Designing a minibinder against a Blastocladiales thioesterase domain-containing protein

The target is a thioesterase domain-containing protein from Blastocladiales.

Target sequence, possibly one domain of the protein: MATTATSALPTALRNLTAAAQRLDFLTLYRQCHRVPFLGPTLFSAFIRYAAPYSASACPRVTQFDLGRCRIELEDRWRLRNPFGSVHALALLNIGELASGMALLSHTQQLGRRAIVTKLSASYHKKARGMVFAECLIPPETVAWLESGEQGAVMVKTELTNLQGELLAVCEAEWTVK

Starting binder sequence: NNPSEDNPVLFAFAVLMTADLVERKKERRRRGDDDDEELDGLLGVARGLAAFGFPEVQELLDQLN

Computed backbone of the complex, before any changes:
Amino acid sequence: MATTATSALPTALRNLTAAAQRLDFLTLYRQCHRVPFLGPTLFSAFIRYAAPYSASACPRVTQFDLGRCRIELEDRWRLRNPFGSVHALALLNIGELASGMALLSHTQQLGRRAIVTKLSASYHKKARGMVFAECLIPPETVAWLESGEQGAVMVKTELTNLQGELLAVCEAEWTVK
Amino acid sequence: NNPSEDNPVLFAFAVLMTADLVERKKERRRRGDDDDEELDGLLGVARGLAAFGFPEVQELLDQLN
């Protein structure tokens, strides 16, 4: 016999419009991590589903909070350039992802749209081994976002190795509406 | 406790993703092309979400039986 829960699908679909319009990545991250043991797997699946190109580098989001995102990248054979270092585009990929997660954590809560409109990076040291990308939105940028002003902001992500040495700096221009 | 009320954003993601994955799987079956490891991996995650306590996700997955 079907339970009362068999009628739940039509009700859930009627309620989905509000939830879908509020699909806030930070809230999703936090709710994924309420599921015992599976939180990182669930959020990783979200990235694989929603941003499959970004997922191709197998990034792991290890910190995500309002205006802050830290991503680990494992030095996988598939990510290497012909000279044995992690490919510059893989580094830029996770730099863009970290900047997007950090910025969108604010813009999504404000109901604002944002899109990356320029990416650049400077590369300072060959990337071998684990890579850590960290982005923190500065307070003046947060204030600008909260003011409702439209335009472009620059978001900086620093990439380091396990020894803390700077490998690269990613700068992403985000246009916010 | 009702997991969908406690976790509304996760619930929305679970239902929307699963509905889309089920339709993609049906389309691949109709084409006779059922070799999509990434799709099957994500369907595995959807089964985990159903087991967590989203019976709506299980109802969607049952369309593949």

Every structure and outcome here is a computed view of the interface, and none is a laboratory measurement.

The first mutant makes F13Y and E56Q in the starting binder, our initial reference. The predicted consequence is weakened binding. Binder F13, in helix 1, rests against target L28 and F46; tyrosine keeps both and adds L23. In helix 3, binder E56 touches target A8, while glutamine finds no steady partner. A hydroxyl may be costly to bury among nonpolar side chains, but the two mutations cannot be judged separately. Neither is kept.

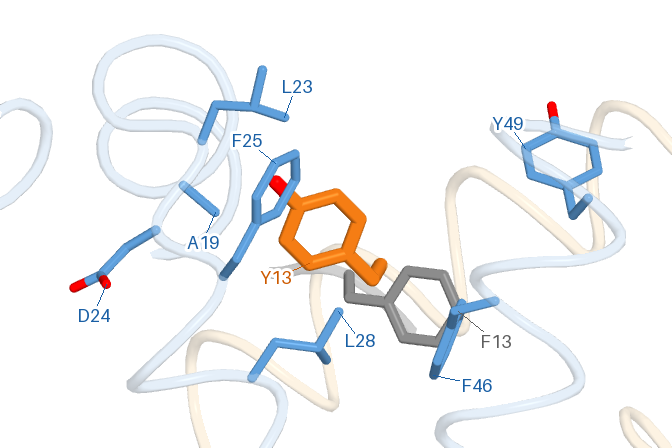
F13Y near target L23, L28 and F46, with the old side chain gray, the new one orange and target residues blue. The close-ups each come from a single predicted structure, whose polar contacts are dashed; the text follows the consensus of the predictions, so the two can differ.

Next we examine N7T, V9Q, L16Y and R24V together, and the result is a loss of predicted binding relative to the reference. Binder N7 hydrogen bonds to target R34, whereas threonine only touches it. Binder Q9 gives up the valine's contact with target L28 and bonds to the backbone of target D24. Binder position 16 leaves target L16 for T17, A20 and Y49, and position 24 loses a glancing contact with target Y49. The new contacts apparently do not repay the lost ones, and the reference stands.

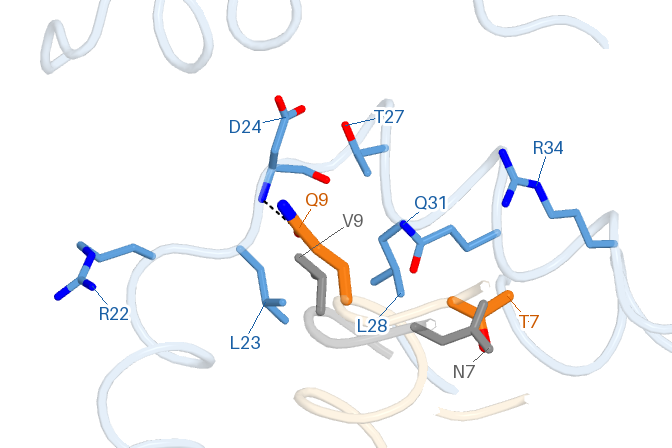
V9Q and N7T beside target D24, T27, L28, Q31 and R34.

G41W is flagged as a predicted affinity gain. Glycine, in binder helix 2, only grazes target R48, but tryptophan lies against T41, A45 and R48, on successive turns of a target helix. The broad ring probably covers surface that glycine leaves bare. This mutant becomes the reference.

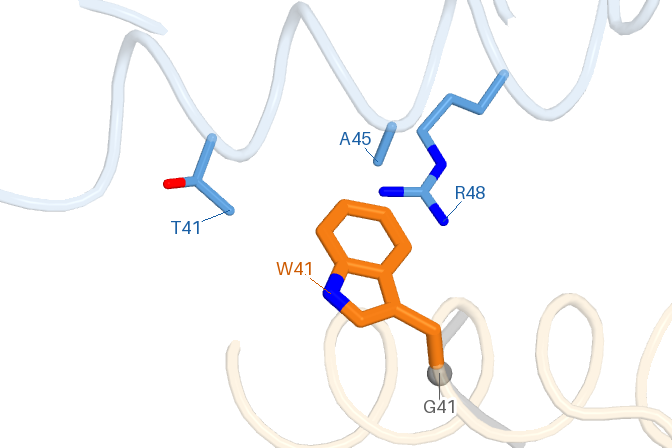
G41W with target T41, A45 and R48.

With L16P and L42I, modelled binding rises. Binder positions 15 and 16 both lose contact with target L16, and binder I42 keeps target Y49 but loses A45. Elsewhere, binder L10 gains target L42 and F46, and binder F13 gains target L23. Proline often bends a helix, so it may reseat helix 1 against this hydrophobic patch, although the pair does not isolate that effect. Both mutations enter the reference.

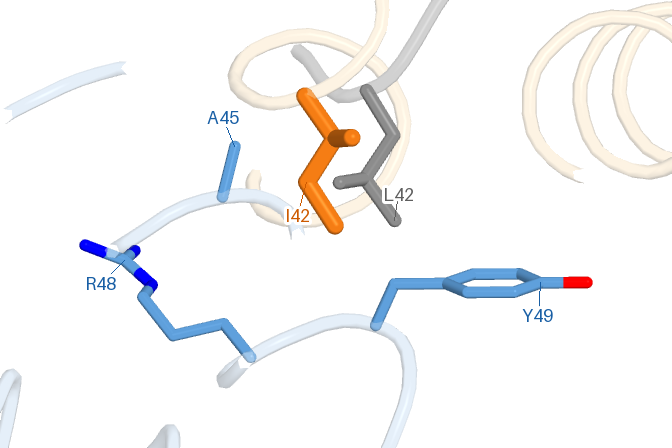
L42I with target A45, R48 and Y49.

Carrying N7F, the binder is expected to attach less firmly. Phenylalanine in this loop touches target Q31, R34 and V35, but cannot make the asparagine's hydrogen bond to R34. Binder L10 also loses target L42, while binder E38 and I42 pick up target R48. A small polar group seems more useful at position 7 than extra nonpolar surface, and N7 stays.

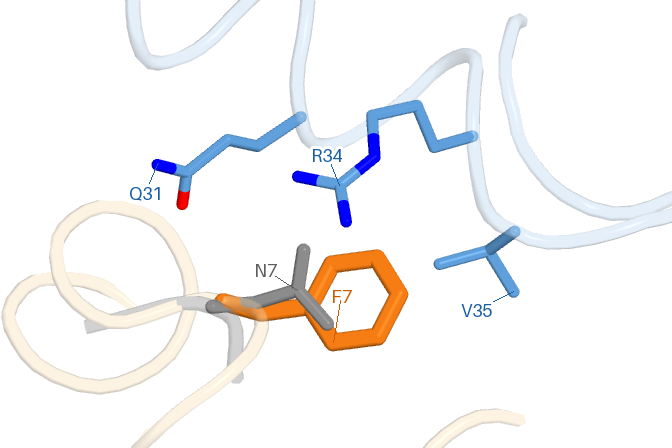
N7F near target Q31, R34 and V35, with the old binder laid onto the new pose.

If you make I42L in the reference, predicted binding stays about the same. The restored leucine touches target A45 as well as Y49, while binder V45 loses target T41. Either side chain seems acceptable here. Since this mutant retains P16, it also points to L16P as the source of the earlier gain. The reference keeps I42.

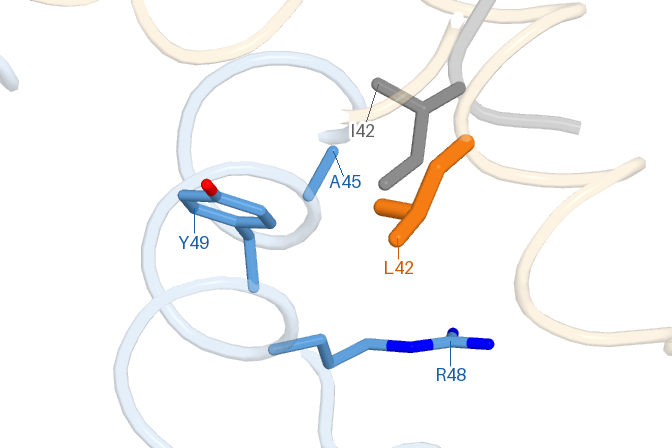
I42L with target A45, R48 and Y49.

The consequence of P8F with F52L is greatly weakened binding in the prediction. Binder F52, in helix 2, sits against target V35 and P36, and leucine exchanges these for L38. Binder P8 only brushes target Q31, whereas phenylalanine reaches target L16. Helix 1 makes other new contacts, but binder D6 and N7 lose their hydrogen bonds to target R34, and N7 leaves target Q31. Loosening both the loop and the position 52 contact may explain the drop. Both mutations are discarded.

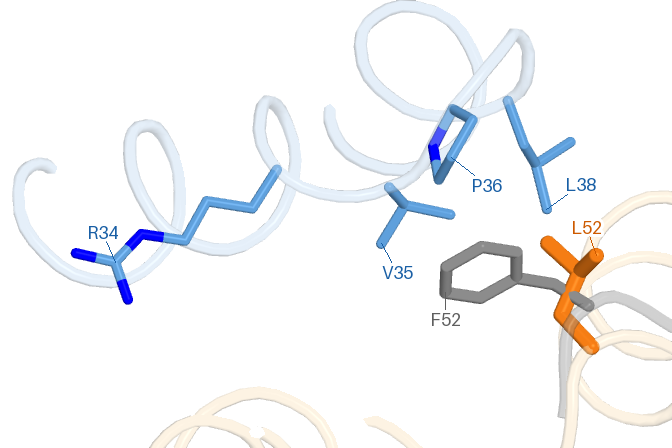
F52L beside target V35, P36 and L38.

For A14I with R24V, the computed result is a large loss of binding relative to the reference. Binder position 14 touches target F46 as either alanine or isoleucine, and V24 loses only a faint contact with target Y49. Binder I42 and L49 even gain target R48 and V35, respectively. The contacts do not explain this outcome, though a branched side chain might crowd position 14. The reference is unchanged.

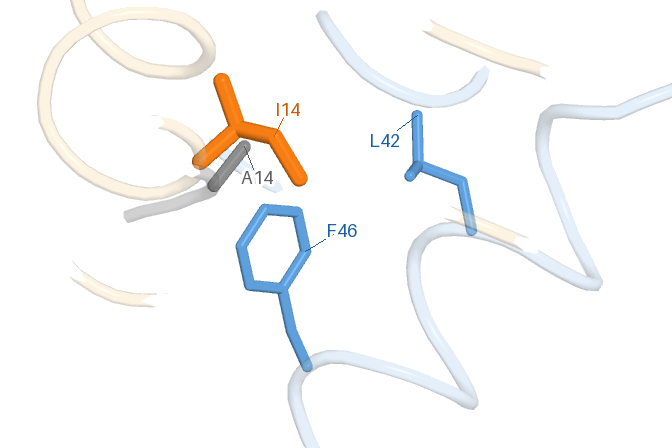
A14I with target L42 and F46.

L10W with F13L is flagged as a large predicted affinity loss. Binder L10 nestles among target L28, Q31, C32, L42 and F46, with a backbone hydrogen bond to Q31; tryptophan retains only C32. Binder L13 keeps target L28 and F46 but trades L23 and F25 for A20. The whole binder shifts, and its D6, N7 and V9 lose contacts too. Tryptophan may be too large for the leucine's site, although the smaller residue at 13 could contribute. Neither is kept.

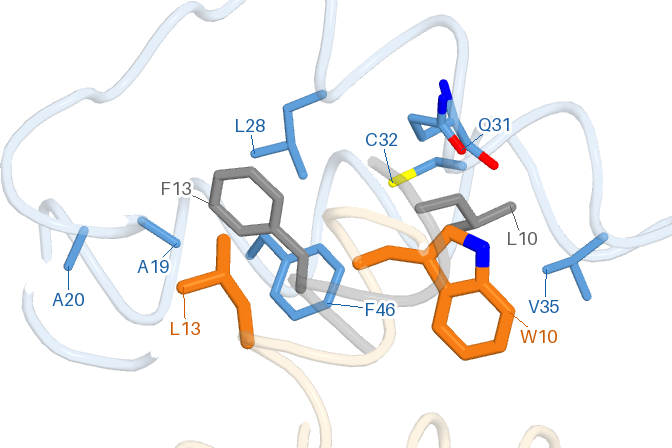
L10W and F13L among target A20, L28, Q31, C32 and F46.

With F11L, T18V, I42L and G44A, modelled binding rises. Binder positions 11, 18 and 44 have no lasting target contact before or after. Binder position 42 moves from target Y49 to A45, and binder A12 gains target L16. Because I42L alone made little difference, the benefit may arise within the binder: alanine favors a helix more than glycine does, and valine might improve internal packing. No single mutation can take the credit, and all four enter the reference.

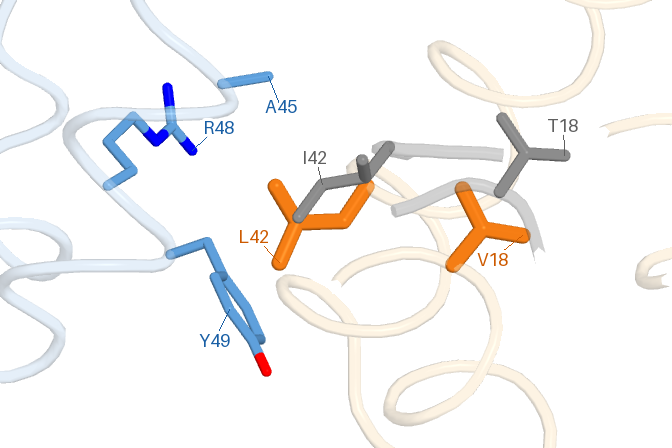
I42L and T18V, with target A45, R48 and Y49.

Carrying P8L and L21M, the binder is expected to attach less firmly. Binder L8 only skims target L16 and Q31, and M21 touches target Y49 as leucine did. Binder N7 loses its contact with target Q31. Proline at the start of helix 1 may help position the preceding loop, but these small changes explain little. The reference stands.

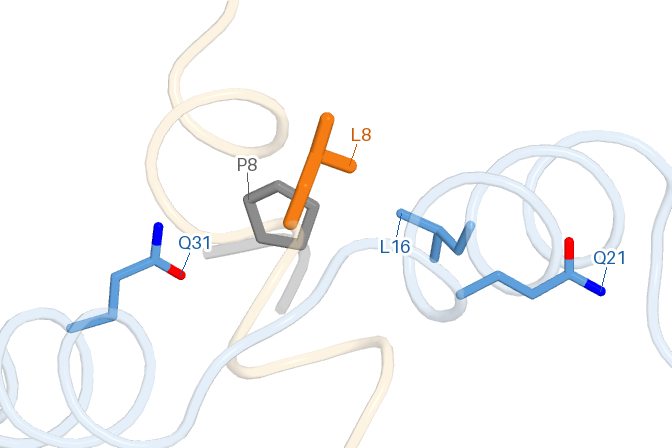
P8L near target L16, Q21 and Q31.

If you make N7D and M17F, predicted binding goes down sharply. Binder D7 keeps target Q31 and forms a salt bridge with R34, and binder F17 keeps the methionine's partners, target F46 and Y49. The losses appear nearby: binder F13 and A14 leave target F46, and binder A12 leaves target L16. A rigid ring at 17 may displace its neighbors where flexible methionine accommodates them, though the aspartate's effect is not isolated. Neither is kept.

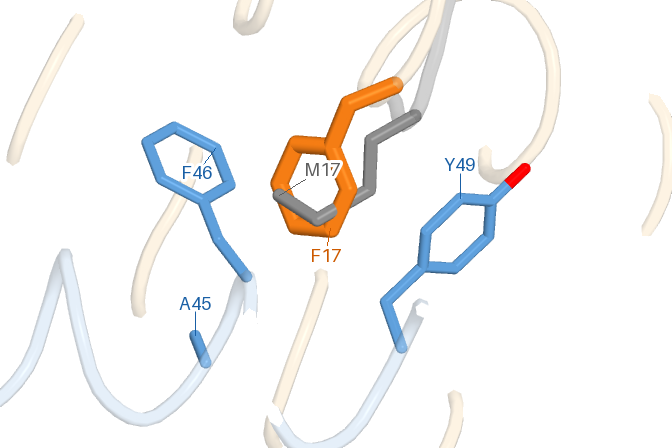
M17F with target A45, F46 and Y49.

The predicted consequence of F13I, M17W, W41V and E59M is greatly weakened binding. The mutant cannot be placed reliably on the target, so its contacts are unknown. In the reference, binder F13 and M17 share target F46, binder W41 covers target T41, A45 and R48, and binder E59 has no steady partner. Reshaping several packing residues at once plausibly spoils the fit, and the set is discarded.

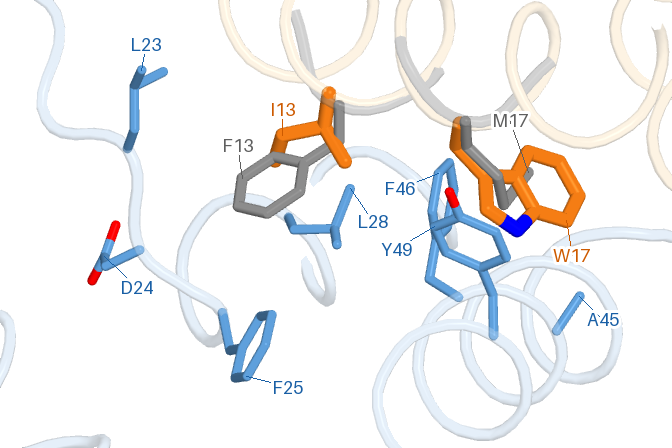
F13I and M17W laid onto the earlier design's pose, near target L23, F25, L28, F46 and Y49.

Examining P8N, A12K, L42Q and E59Q, we find a large loss of computed binding relative to the reference. Binder K12 loses the alanine's contact with target L16, and binder Q42 replaces packing against target A45 with a hydrogen bond to its backbone. Binder positions 8 and 59 still have little or no contact. Although binder V45 gains target T41, binder N7 loses target Q31 and binder L10 loses target L28 and C32. Polar groups at formerly nonpolar contacts may unsettle the wider interface. None is kept.

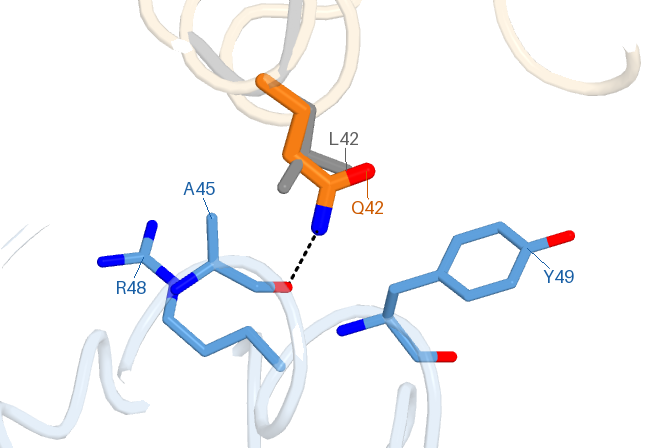
L42Q near target A45, R48 and Y49, with the old binder laid onto the new pose.

The combination of N7F, M17F, F52A and Q63E is flagged as a predicted affinity loss. Binder F7 again lacks the hydrogen bond to target R34. Binder F17 keeps target F46 and Y49, but binder A12 and A14 again lose their contacts, and binder L10 leaves target L28. Binder A52 scarcely reaches target V35, which binder F54 now touches, and position 63 still has no steady partner. The repeated pattern suggests that phenylalanine suits neither 7 nor 17, though F52A may share the cost. The reference stands.

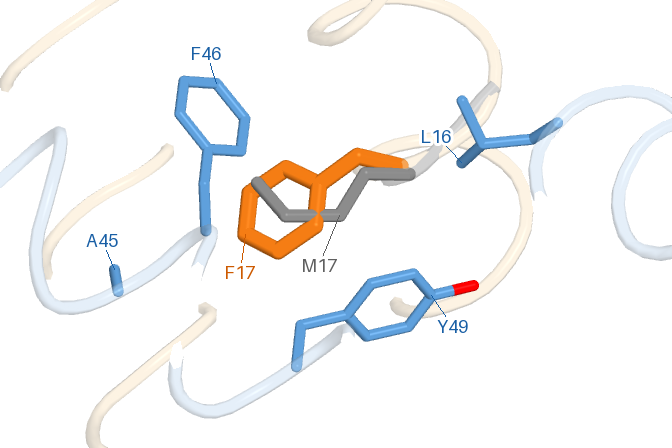
M17F near target L16, F46 and Y49, with the old binder laid onto the new pose.

With A14R, L21F, V45A and F52Q, modelled binding drops steeply, and no dependable arrangement of the complex emerges. In the reference, binder A14 meets target F46, binder L21 meets target Y49, binder V45 meets target L42 and A45, and binder F52 meets target V35 and P36. Adding charge, changing size and removing nonpolar surface across both helices probably disrupts too much packing. The set is discarded.

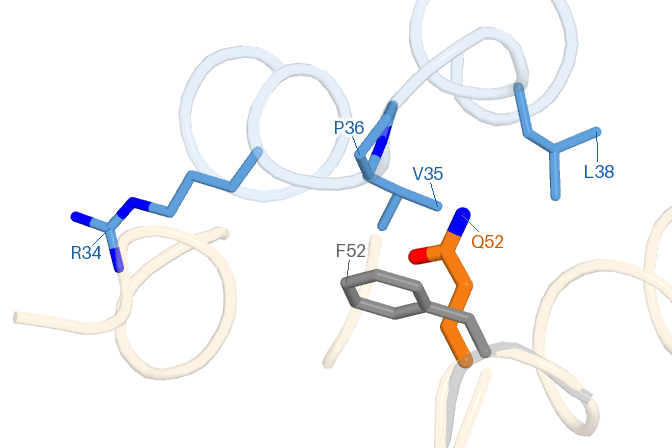
F52Q laid onto the earlier design's pose, near target V35, P36 and L38.

Carrying L10K and F13K, the binder is expected to attach far less firmly. Its position on the target is too uncertain to assign contacts. Binder L10 and F13 normally share target L28 and F46 within a largely hydrophobic patch, where lysines would presumably have to bury their charges. Neither is kept.

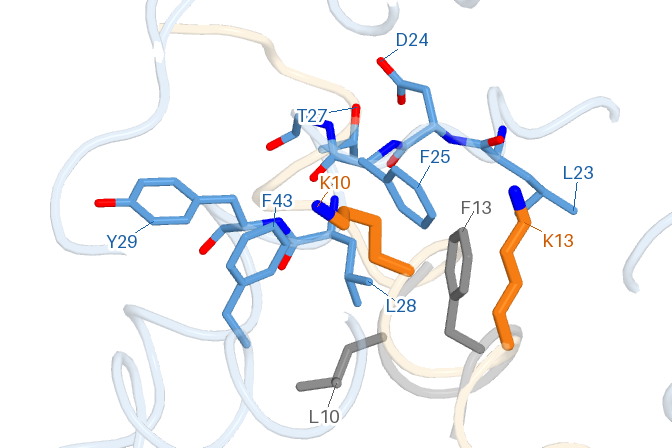
L10K and F13K laid onto the earlier design's pose, near target L23, F25 and L28.

The best design overall carries F11L, L16P, T18V, G41W and G44A, with position 42 back at its original leucine. It is predicted to bind far better than the start, and its interface is modelled with confidence.

Final binder sequence: NNPSEDNPVLLAFAVPMVADLVERKKERRRRGDDDDEELDWLLAVARGLAAFGFPEVQELLDQLN

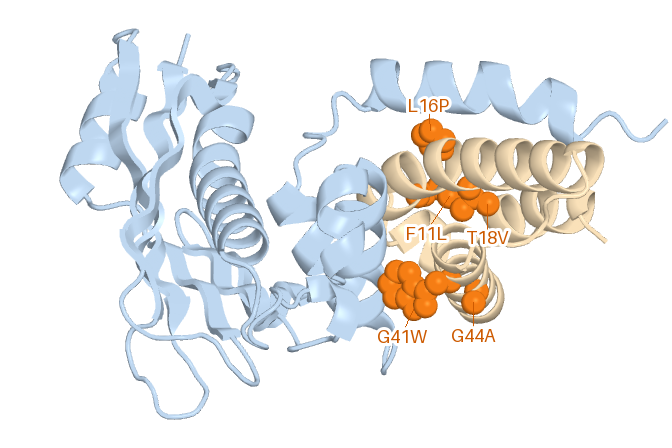
The final complex, with the target pale blue, the binder pale orange and side chains that differ from the start as orange spheres.

The predictions favor a hydrophobic face on binder helix 1, with leucine at 10 and phenylalanine at 13 covering the patch around target L28 and F46. Beside them, they favor a small alanine at 14 and a flexible methionine at 17, while binder D20 hydrogen bonds to target Y49 and binder L21 rests against it. On helix 2, they favor tryptophan at 41 across target T41, A45 and R48, leucine or isoleucine at binder position 42, and phenylalanine at 52 against target V35 and P36. Binder V45 and L49 cover target L42. In the loop before helix 1, N7 and a backbone hydrogen bond from D6 hold target R34. Residues without steady contact can also matter, as binder P16 suggests.

The predictions disfavor charged or polar replacements on the hydrophobic face, bulkier residues at binder positions 10, 14 and 17, phenylalanine at 7, and the loss of P8 or F52. The preferences at 7, 41 and 42 rest on single mutations; the others come from combined changes and are less certain.